# Shaping a Minibinder for an Aldose Reductase-like Protein

Target, an aldose reductase-like protein: MVNPNQVPKLKLNNGLEIPILGLGTWKSKPGEVTQAVKDAIDAGYRHIDCAWIYGNEKEIGEAIKAKIDEKIVKREDLFIVSKLWCTFHKPEAVEPALKQSLTALGLDYLDLYLMHAPFDFKPGDEKFPRDENNQVIPEGVDYVDTWKAMEQVYKKGLVKSIGVSNFNKRQIERLLELTTVVPVTNQVGV

Starting binder, 65 residues: QSESEEESLIELVDLVFQIAAADSEEEREELLEELLELMKEEGDEEIAKIAMPILKYFLRQQENQ

A model of the two together, with the target as the first chain:
């Protein structure tokens, strides 16, 4: 059961409950993750925790499609999560990044979209952009502005809920003070 | 395969995110021990050069809030 102690107690805006039995896909290699997700769905998993940064969303999508085609599950039986990577924090980058994940997964919507961390990185092809001193290169984007763009994709119905990840208490409090949609969760770890 | 190096980097950065998000000294110390153990496990010096600057940056962001 998900413990809400890390996020203020609020009911989900869409009326959905998060299934407690979730499959994390971090550390699952693309050549192995398709079968792992298929096996998990066969075993009763309905919550699949993905992220753009893991580099395996296409292969996860193949497993989801296979199990829907086999009529083991329907799309609405699944709770699919993905996460916005730090290089996409500019407000105008949020919807295109979401669509990259949707396209890779073969989905029309996510059940939950998370801001992966409150920290921004320089946009571009590098997952971890660094200067000549190996220091991360930020863009200077406030996560509040990133969140407001996430609110828009939520209002469009591209995602059923939005949340955050790897926020500390003060960052959550600031977000709650300055924005209107309350994050459904703050996922820490994995 | 170069994919295993990328996976190691993602794992390290995810630990750095958790350290930055920790709300207690005890939780932070446990996570720091886990990070050090991970860096020690594999060819560690080059990965540490990546992870430590990112950690330093994130902890500085918290101090400025």
């Amino acid at each position: 059961m998900v413990n809400p102690n890390q996020v203020p107690k609020l009911k989900l805006n869409n009326g959905l409950e998060i299934p407690i039995l979730g499959l994390g896909t971090w550390k699952s290699k693309p050549g192995e993750v398709t079968q792992a997700v298929k096996d998990a769905i066969d075993a009763g998993y309905r919550h699949i925790d993905c992220a753009w940064i893991y580099g395996n969303e296409k292969e996860i999508g193949e497993a989801i499609k296979a199990k829907i085609d086999e009529k083991i599950v329907k799309r609405e039986d699944l709770f699919i999560v993905s996460k916005l990577w730090c290089t996409f924090h500019k407000p105008e980058a949020v919807e295109p990044a979401l669509k990259q994940s949707l396209t890779a997964l073969g989905l029309d919507y996510l059940d939950l979209y998370l801001m992966h961390a409150p920290f921004d990185f320089k946009p571009g092809d590098e997952k971890f952009p660094r200067d000549e001193n190996n220091q991360v290169i930020p863009e200077g984007v406030d996560y509040v502005d990133t969140w407001k763009a996430m609110e828009q994709v939520y209002k469009k119905g591209l995602v059923k809920s939005i949340g955050v990840s790897n926020f500390n208490k003060r960052q959550i409090e600031r977000l709650l003070e300055l924005t209107t949609v309350v994050p459904v969760t703050n996922q820490v770890g994995v | 395969q170069s994919e295993s190096e990328e996976e190691s980097l993602i794992e390290l950065v995810d630990l750095v995110f958790q350290i930055a998000a920790a709300d207690s000294e005890e939780e932070r110390e446990e996570l720091l021990e886990e990070l050090l153990e991970l860096m020690k496990e594999e060819g560690d010096e080059e990965i540490a050069k990546i992870a430590m600057p990112i950690l330093k940056y994130f902890l500085r962001q918290q101090e400025n809030q």

The site consisted mostly of loops rich in aromatic residues. Binder helix 1 lay against target Trp26, Trp85, Phe119 and Phe128, while helix 3 reached target Phe119, Phe121 and the stretch from Arg130 to Pro138.

All structures and binding effects here were computed predictions, not measurements. Each step mutated the best design so far, called the template.

## Step 1: A20V+D23T

Binder Ala20, in helix 1, rested on target Phe119, and Asp23, in the following loop, grazed target Lys169. Per the model, the pair probably impaired recognition, and it was dropped. Val20 still met Phe119, while Thr23 had no lasting contact. Valine may have crowded the ring, although neither mutation was isolated.

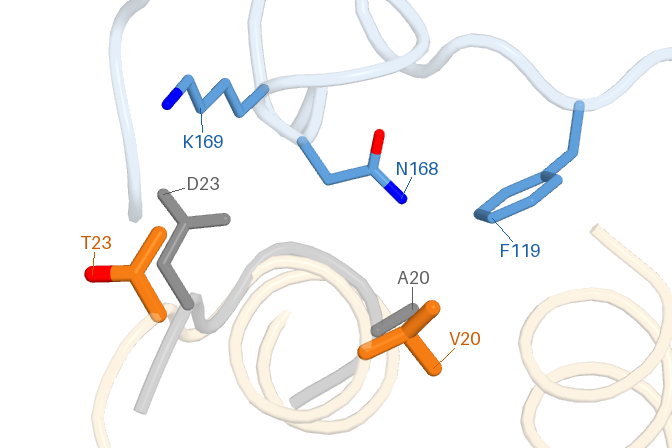
A20V+D23T near target Phe119 and Lys169, with old side chains gray, new ones orange and target residues blue. These views use one predicted model apiece and draw its polar contacts as dashes; the discussion ignores those that don't recur across predictions.

## Step 2: Q18L+P53N

Binder Gln18 (helix 1) touched target Gly189, and Pro53 (helix 3) touched target Asn134 and Gln135. The mutations were expected to raise affinity, and they entered the template. Leu18 extended to target Val188, while Asn53 hydrogen-bonded to Gln135 and the Asn134 backbone. Binder Glu46 also gained a hydrogen bond to Asn134. Added nonpolar packing, the new bonds or both could explain the gain.

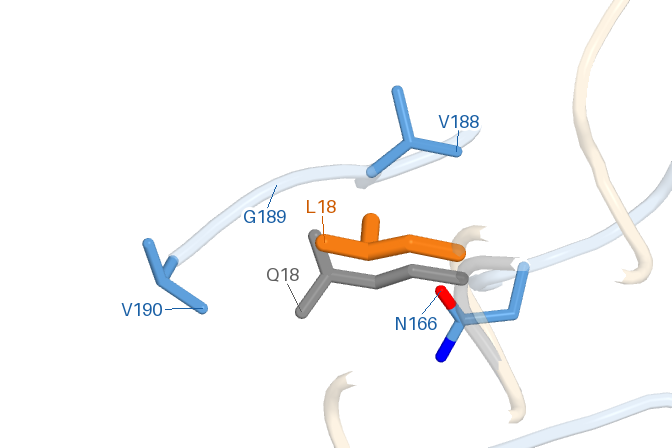
Q18L near target Val188 and Gly189.

## Step 3: Y57R+Q62E

In helix 3, binder Tyr57 hydrogen-bonded to target Asp120 and lay against Val136 and Pro138; binder Gln62 skimmed the target around Phe119 and Asn168. The variant was predicted to engage less tightly than the template and was discarded. Arg57 formed a salt bridge with Asp120 but left Val136, and Glu62 hydrogen-bonded to Asn168. These polar contacts perhaps failed to replace the aromatic packing.

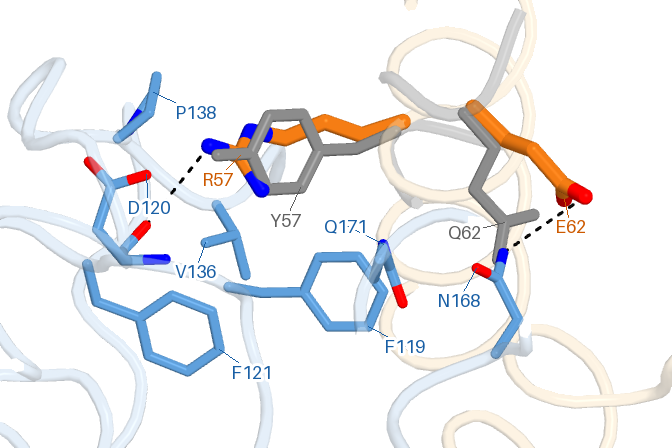
Y57R+Q62E near target Asp120, Val136, Pro138 and Asn168.

## Step 4: E11L+Q65Y

Binder Glu11 (helix 1) leaned on target Trp26, and the terminal Gln65 brushed target Tyr143, Arg170 and Gln171. The model indicated essentially unaltered binding, so the template stood. Leu11 scarcely reached Trp26, and Tyr65 met target Arg174. Small gains and losses may have cancelled.

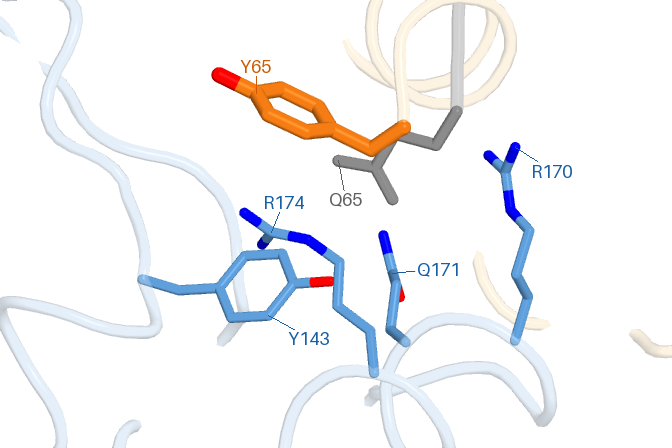
Q65Y near target Tyr143, Arg170, Gln171 and Arg174.

## Step 5: D23N

Binder Asp23 had no persistent partner in this template. D23N yielded a binder predicted to grip about as firmly, and it was not kept. Asn23 only grazed target Lys169, suggesting that this loop's negative charge mattered little.

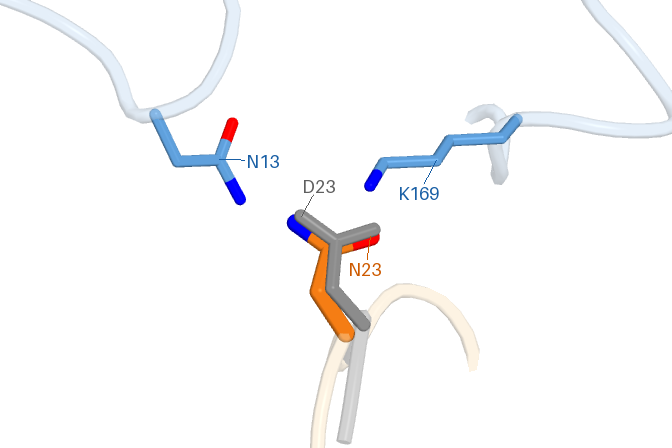
D23N with target Asn13 and Lys169.

## Step 6: F58P

Binder Phe58, in helix 3, contacted target Phe119 and Phe121. Predicted binding placed F58P far below the template, and it was rejected. Pro58 retained only Phe119. Proline lacks the backbone amide hydrogen that helices use for bonding, so it probably distorted helix 3.

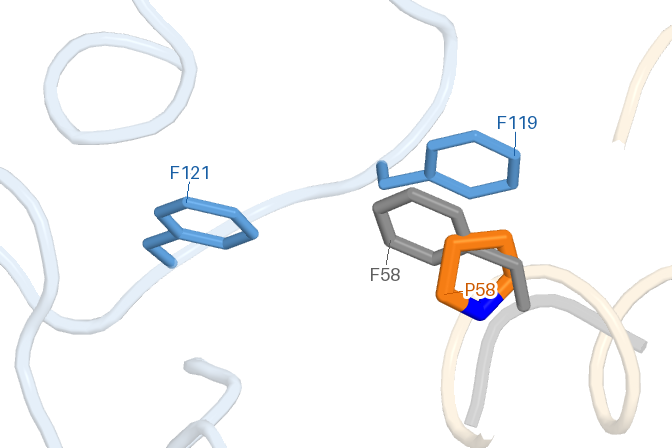
F58P near target Phe119 and Phe121.

## Step 7: Q1F+A20I

The binder's N-terminal Gln1 lightly touched target Glu126, Phe128 and Arg130, and binder Ala20 sat against target Phe119. Per the model, the pair probably weakened recognition, and the template stayed. Phe1 met Arg130 and Ile20 kept Phe119, but binder Glu46 lost its bond to target Asn134. As in step 1, bulk at position 20 was a plausible but unproven cause.

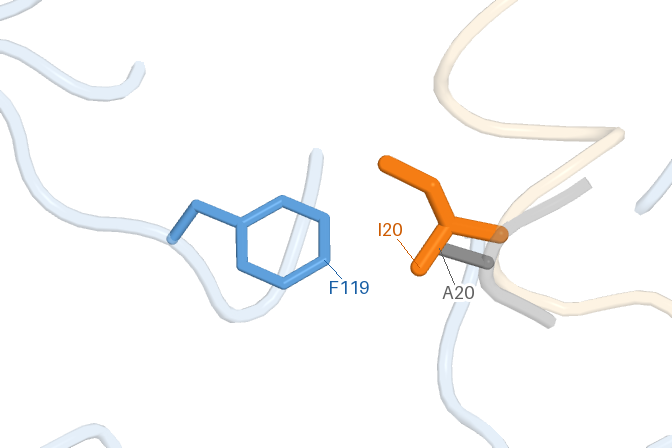
A20I beside target Phe119.

## Step 8: E6D

Binder Glu6, early in helix 1, formed a salt bridge with target Lys127. E6D was expected to leave affinity roughly intact and was not adopted. The shorter Asp6 touched Lys127 without the bridge, which therefore seemed dispensable.

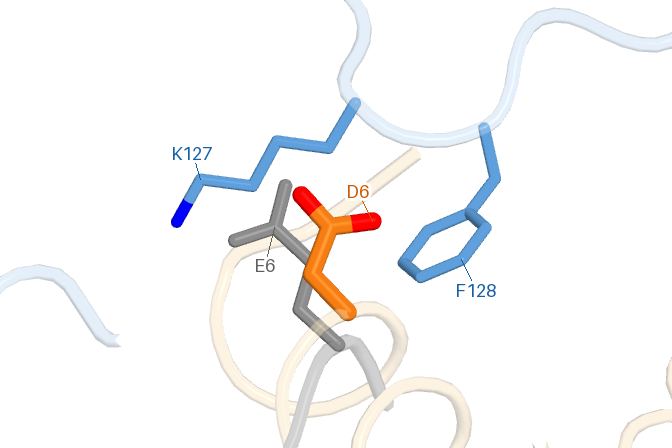
E6D near target Lys127 and Phe128.

## Step 9: A20E+E46K

Binder Ala20 touched target Phe119, and Glu46 (helix 3) hydrogen-bonded to target Asn134. The variant was modelled as engaging far less tightly and was discarded. It could not be placed reliably, so its contacts were unknown. A carboxylate forced against Phe119 could have been costly, as could the charge reversal at binder position 46.

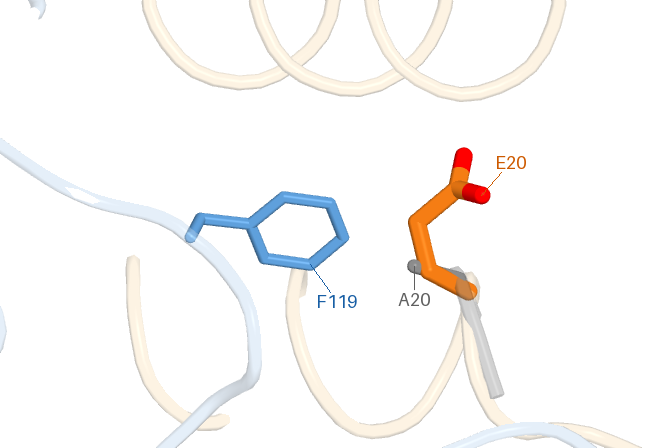
A20E with target Phe119.

## Step 10: F58V

Binder Phe58 still lay against target Phe119 and Phe121. The model indicated improved binding for F58V, which joined the template. Val58 touched only Phe119, as proline had, so the decline in step 6 more likely arose from the backbone than from losing Phe121. A compact side chain may have fitted more easily, though the contacts alone did not explain the gain.

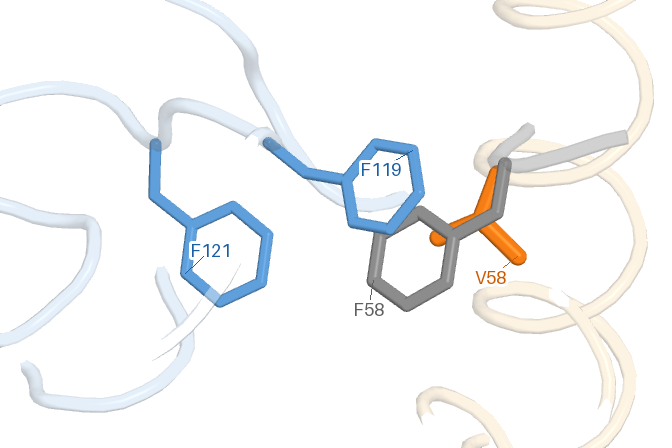
F58V near target Phe119 and Phe121.

## Step 11: E11R

Binder Glu11 touched target Trp26 and formed a salt bridge with target Lys27. E11R gave about the same predicted grip and was left behind. Arg11 kept Trp26 but lost the bridge, suggesting that this ion pair also contributed little.

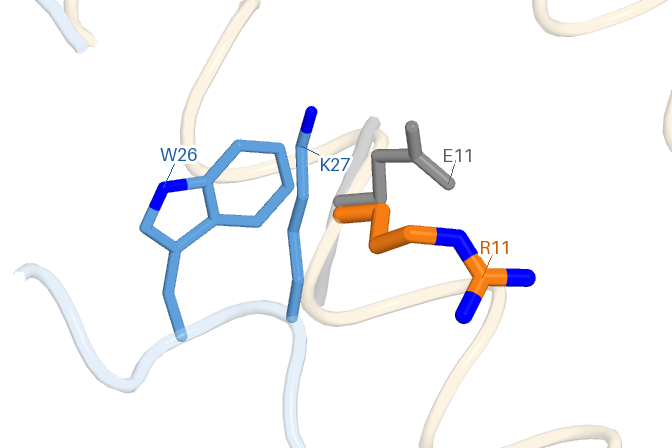
E11R near target Trp26 and Lys27.

## Step 12: L9Y+I54V

Binder Leu9 (helix 1) rested on target Phe128, and binder Ile54 (helix 3) on target Val136. The pair fell far below the template in predicted binding and was dropped. Both new residues kept those partners, but binder Glu11 lost its bridge to target Lys27, and binder Ile50 left target Asn134. These changes did not readily explain so large a decline; a bulkier residue 9 or shorter residue 54 may have shifted the helices.

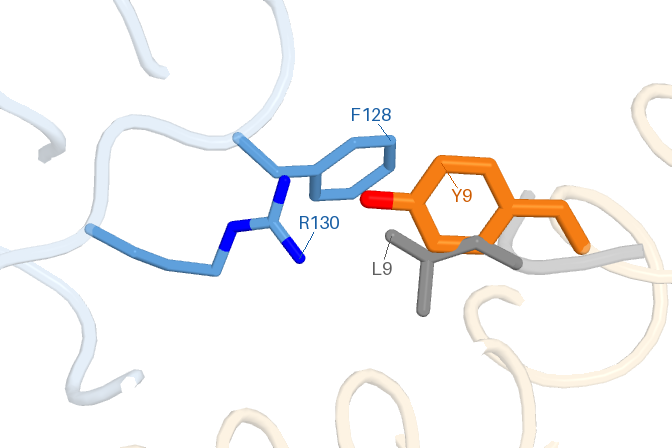
L9Y near target Phe128 and Arg130.

## Step 13: D14E+Q62V

Binder Asp14, midway along helix 1, hydrogen-bonded to target His116, while binder Gln62 brushed target Asn168, Arg170 and Gln171. Per the model, the pair probably enhanced recognition, and it was carried forward. Glu14 bonded to both His116 and target Tyr54, and Val62 settled on target Phe119. Glutamate's longer reach and valine's nonpolar contact could each have helped.

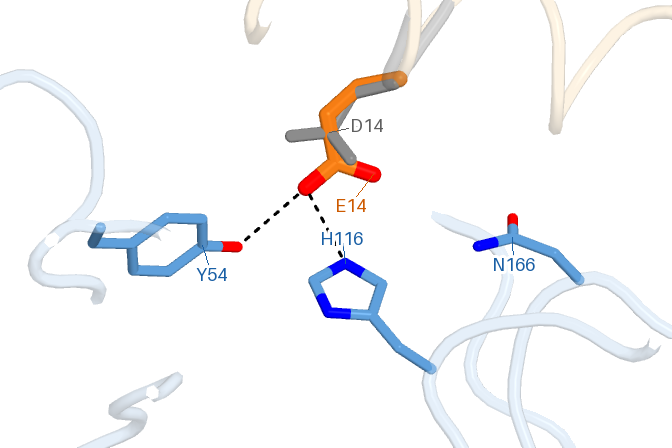
D14E near target Tyr54, His116 and Asn166.

## Step 14: E46L+K56R

In helix 3, binder Glu46 bonded to target Asn134, whereas binder Lys56 had no stable target contact. Affinity was expected to remain about the same, and the template was retained. Leu46 only skimmed Asn134 and Arg56 found no partner. The lost bond was apparently minor, or was offset by a new one from binder Gln65 to target Tyr143.

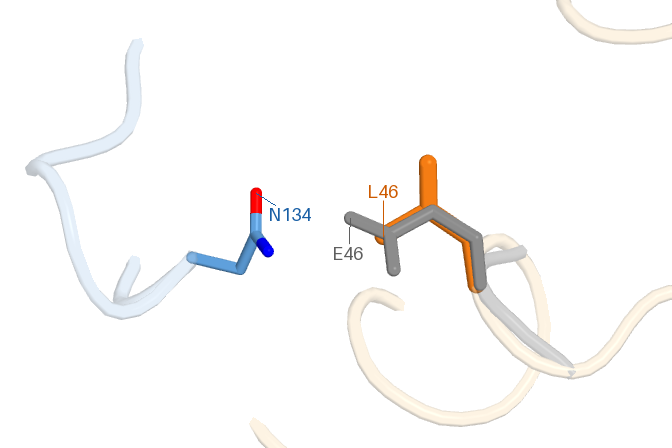
E46L beside target Asn134.

## Step 15: I10A+F17M

In helix 1, binder Ile10 contacted target Trp26, Ile53 and Phe128, and binder Phe17 nestled among target Trp85, Cys86, Ala117, Phe119 and Asn166. The variant was predicted to engage less tightly and was rejected. Ala10 kept only Phe128, and Met17 lost Trp85 and Cys86. Reduced hydrophobic packing at either position, or both, was the likely cause.

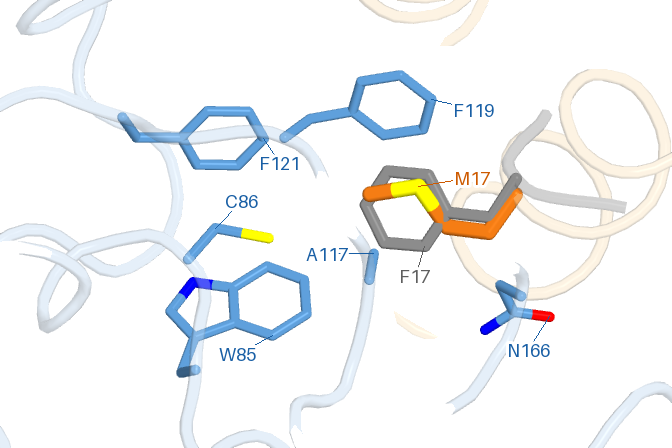
F17M among target Trp85, Cys86, Ala117 and Phe119.

## Step 16: F17Y+A20R

Binder Phe17 occupied that same pocket, sharing target Phe119 with binder Ala20. The model indicated severely impaired binding, so the template stood. No dependable bound arrangement emerged. Burying a hydroxyl at position 17 or a long, charged chain at position 20 could have disrupted the fit.

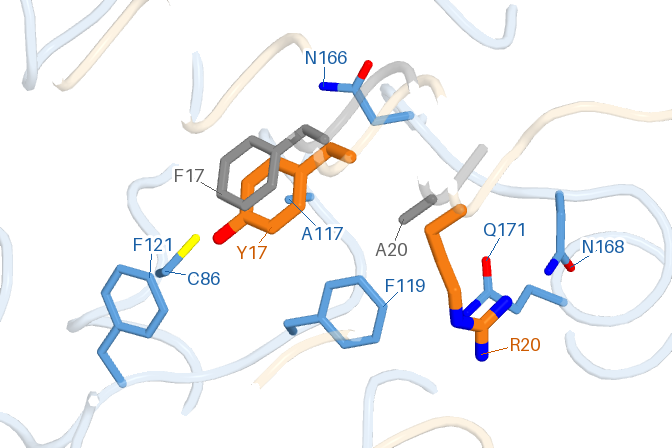
F17Y+A20R with target Cys86, Ala117, Phe119 and Asn166.

## Step 17: E6N+E46D

Binder Glu6 paired with target Lys127, and binder Glu46 with target Asn134. The mutations yielded a similar predicted grip and were not kept. Asn6 touched Lys127 without a salt bridge, Asp46 lost steady contact, and binder Glu5 gained a bridge to target Arg130. Both original interactions again appeared replaceable.

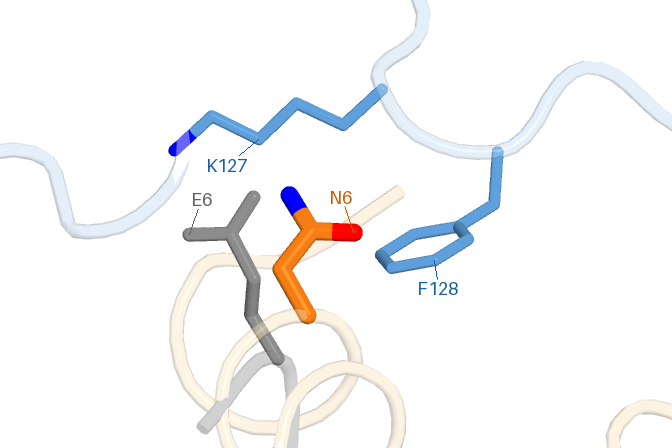
E6N near target Lys127 and Phe128.

## Step 18: E11D+N53S

Binder Glu11 bridged to target Lys27, and binder Asn53 bonded to target Gln135 and the Asn134 backbone. Predicted binding placed the pair about level with the template, which was retained. Asp11 kept the bridge and hydrogen-bonded to target Trp26. Ser53 bonded to Gln135 and the backbone of target Val136, suggesting that this loop accepted either small polar residue.

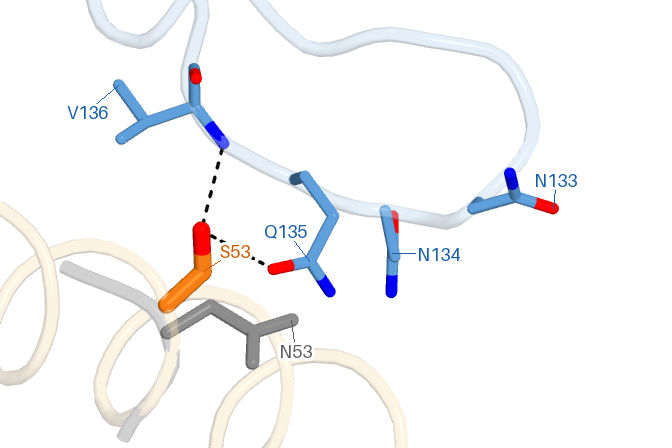
N53S near target Asn134, Gln135 and Val136.

## The final design and what the target favors

The best design came from step 13 and carried D14E+Q18L+P53N+F58V+Q62V. It was predicted to bind far better than the starting binder, with a confidently modelled interface.

Final binder: QSESEEESLIELVELVFLIAAADSEEEREELLEELLELMKEEGDEEIAKIAMNILKYVLRQVENQ

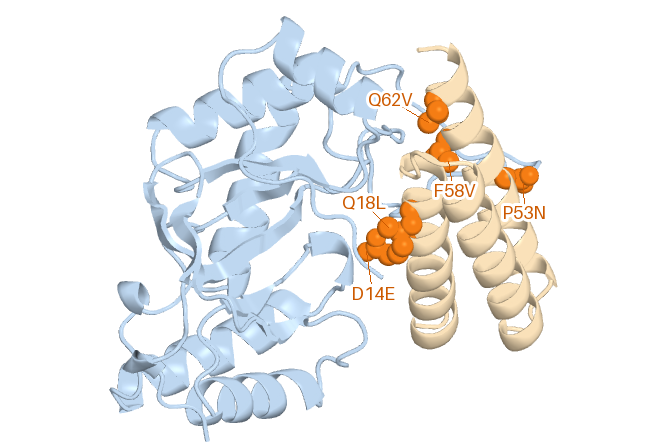
The final complex, with the target pale blue, the binder pale orange and side chains that differ from the start as orange spheres.

The predictions favored a hydrophobic binder face: Leu9, Ile10, Val13 and Ile54 around target Phe128, Phe17 in the pocket by target Trp85, and Leu18 against target Val188. Around target Phe119, they favored compact nonpolar residues, namely binder Ala20, Val58 and Val62. The preferred polar contacts ran from Glu14 to target Tyr54 and His116, from Tyr57 to target Asp120, and from asparagine or serine at binder position 53 to the target's Gln135 loop. Most of these preferences were inferred from paired mutations or from contacts alone.

Binder positions 6, 11 and 46 tolerated several replacements, and the salt bridges at 6 and 11 seemed optional. The predictions argued against proline at 58, and against the pairs that trimmed residues 10 and 17, resized 9 and 54, or put charges at 57 and 62. Every variant that enlarged Ala20 also fared worse, though always alongside another mutation.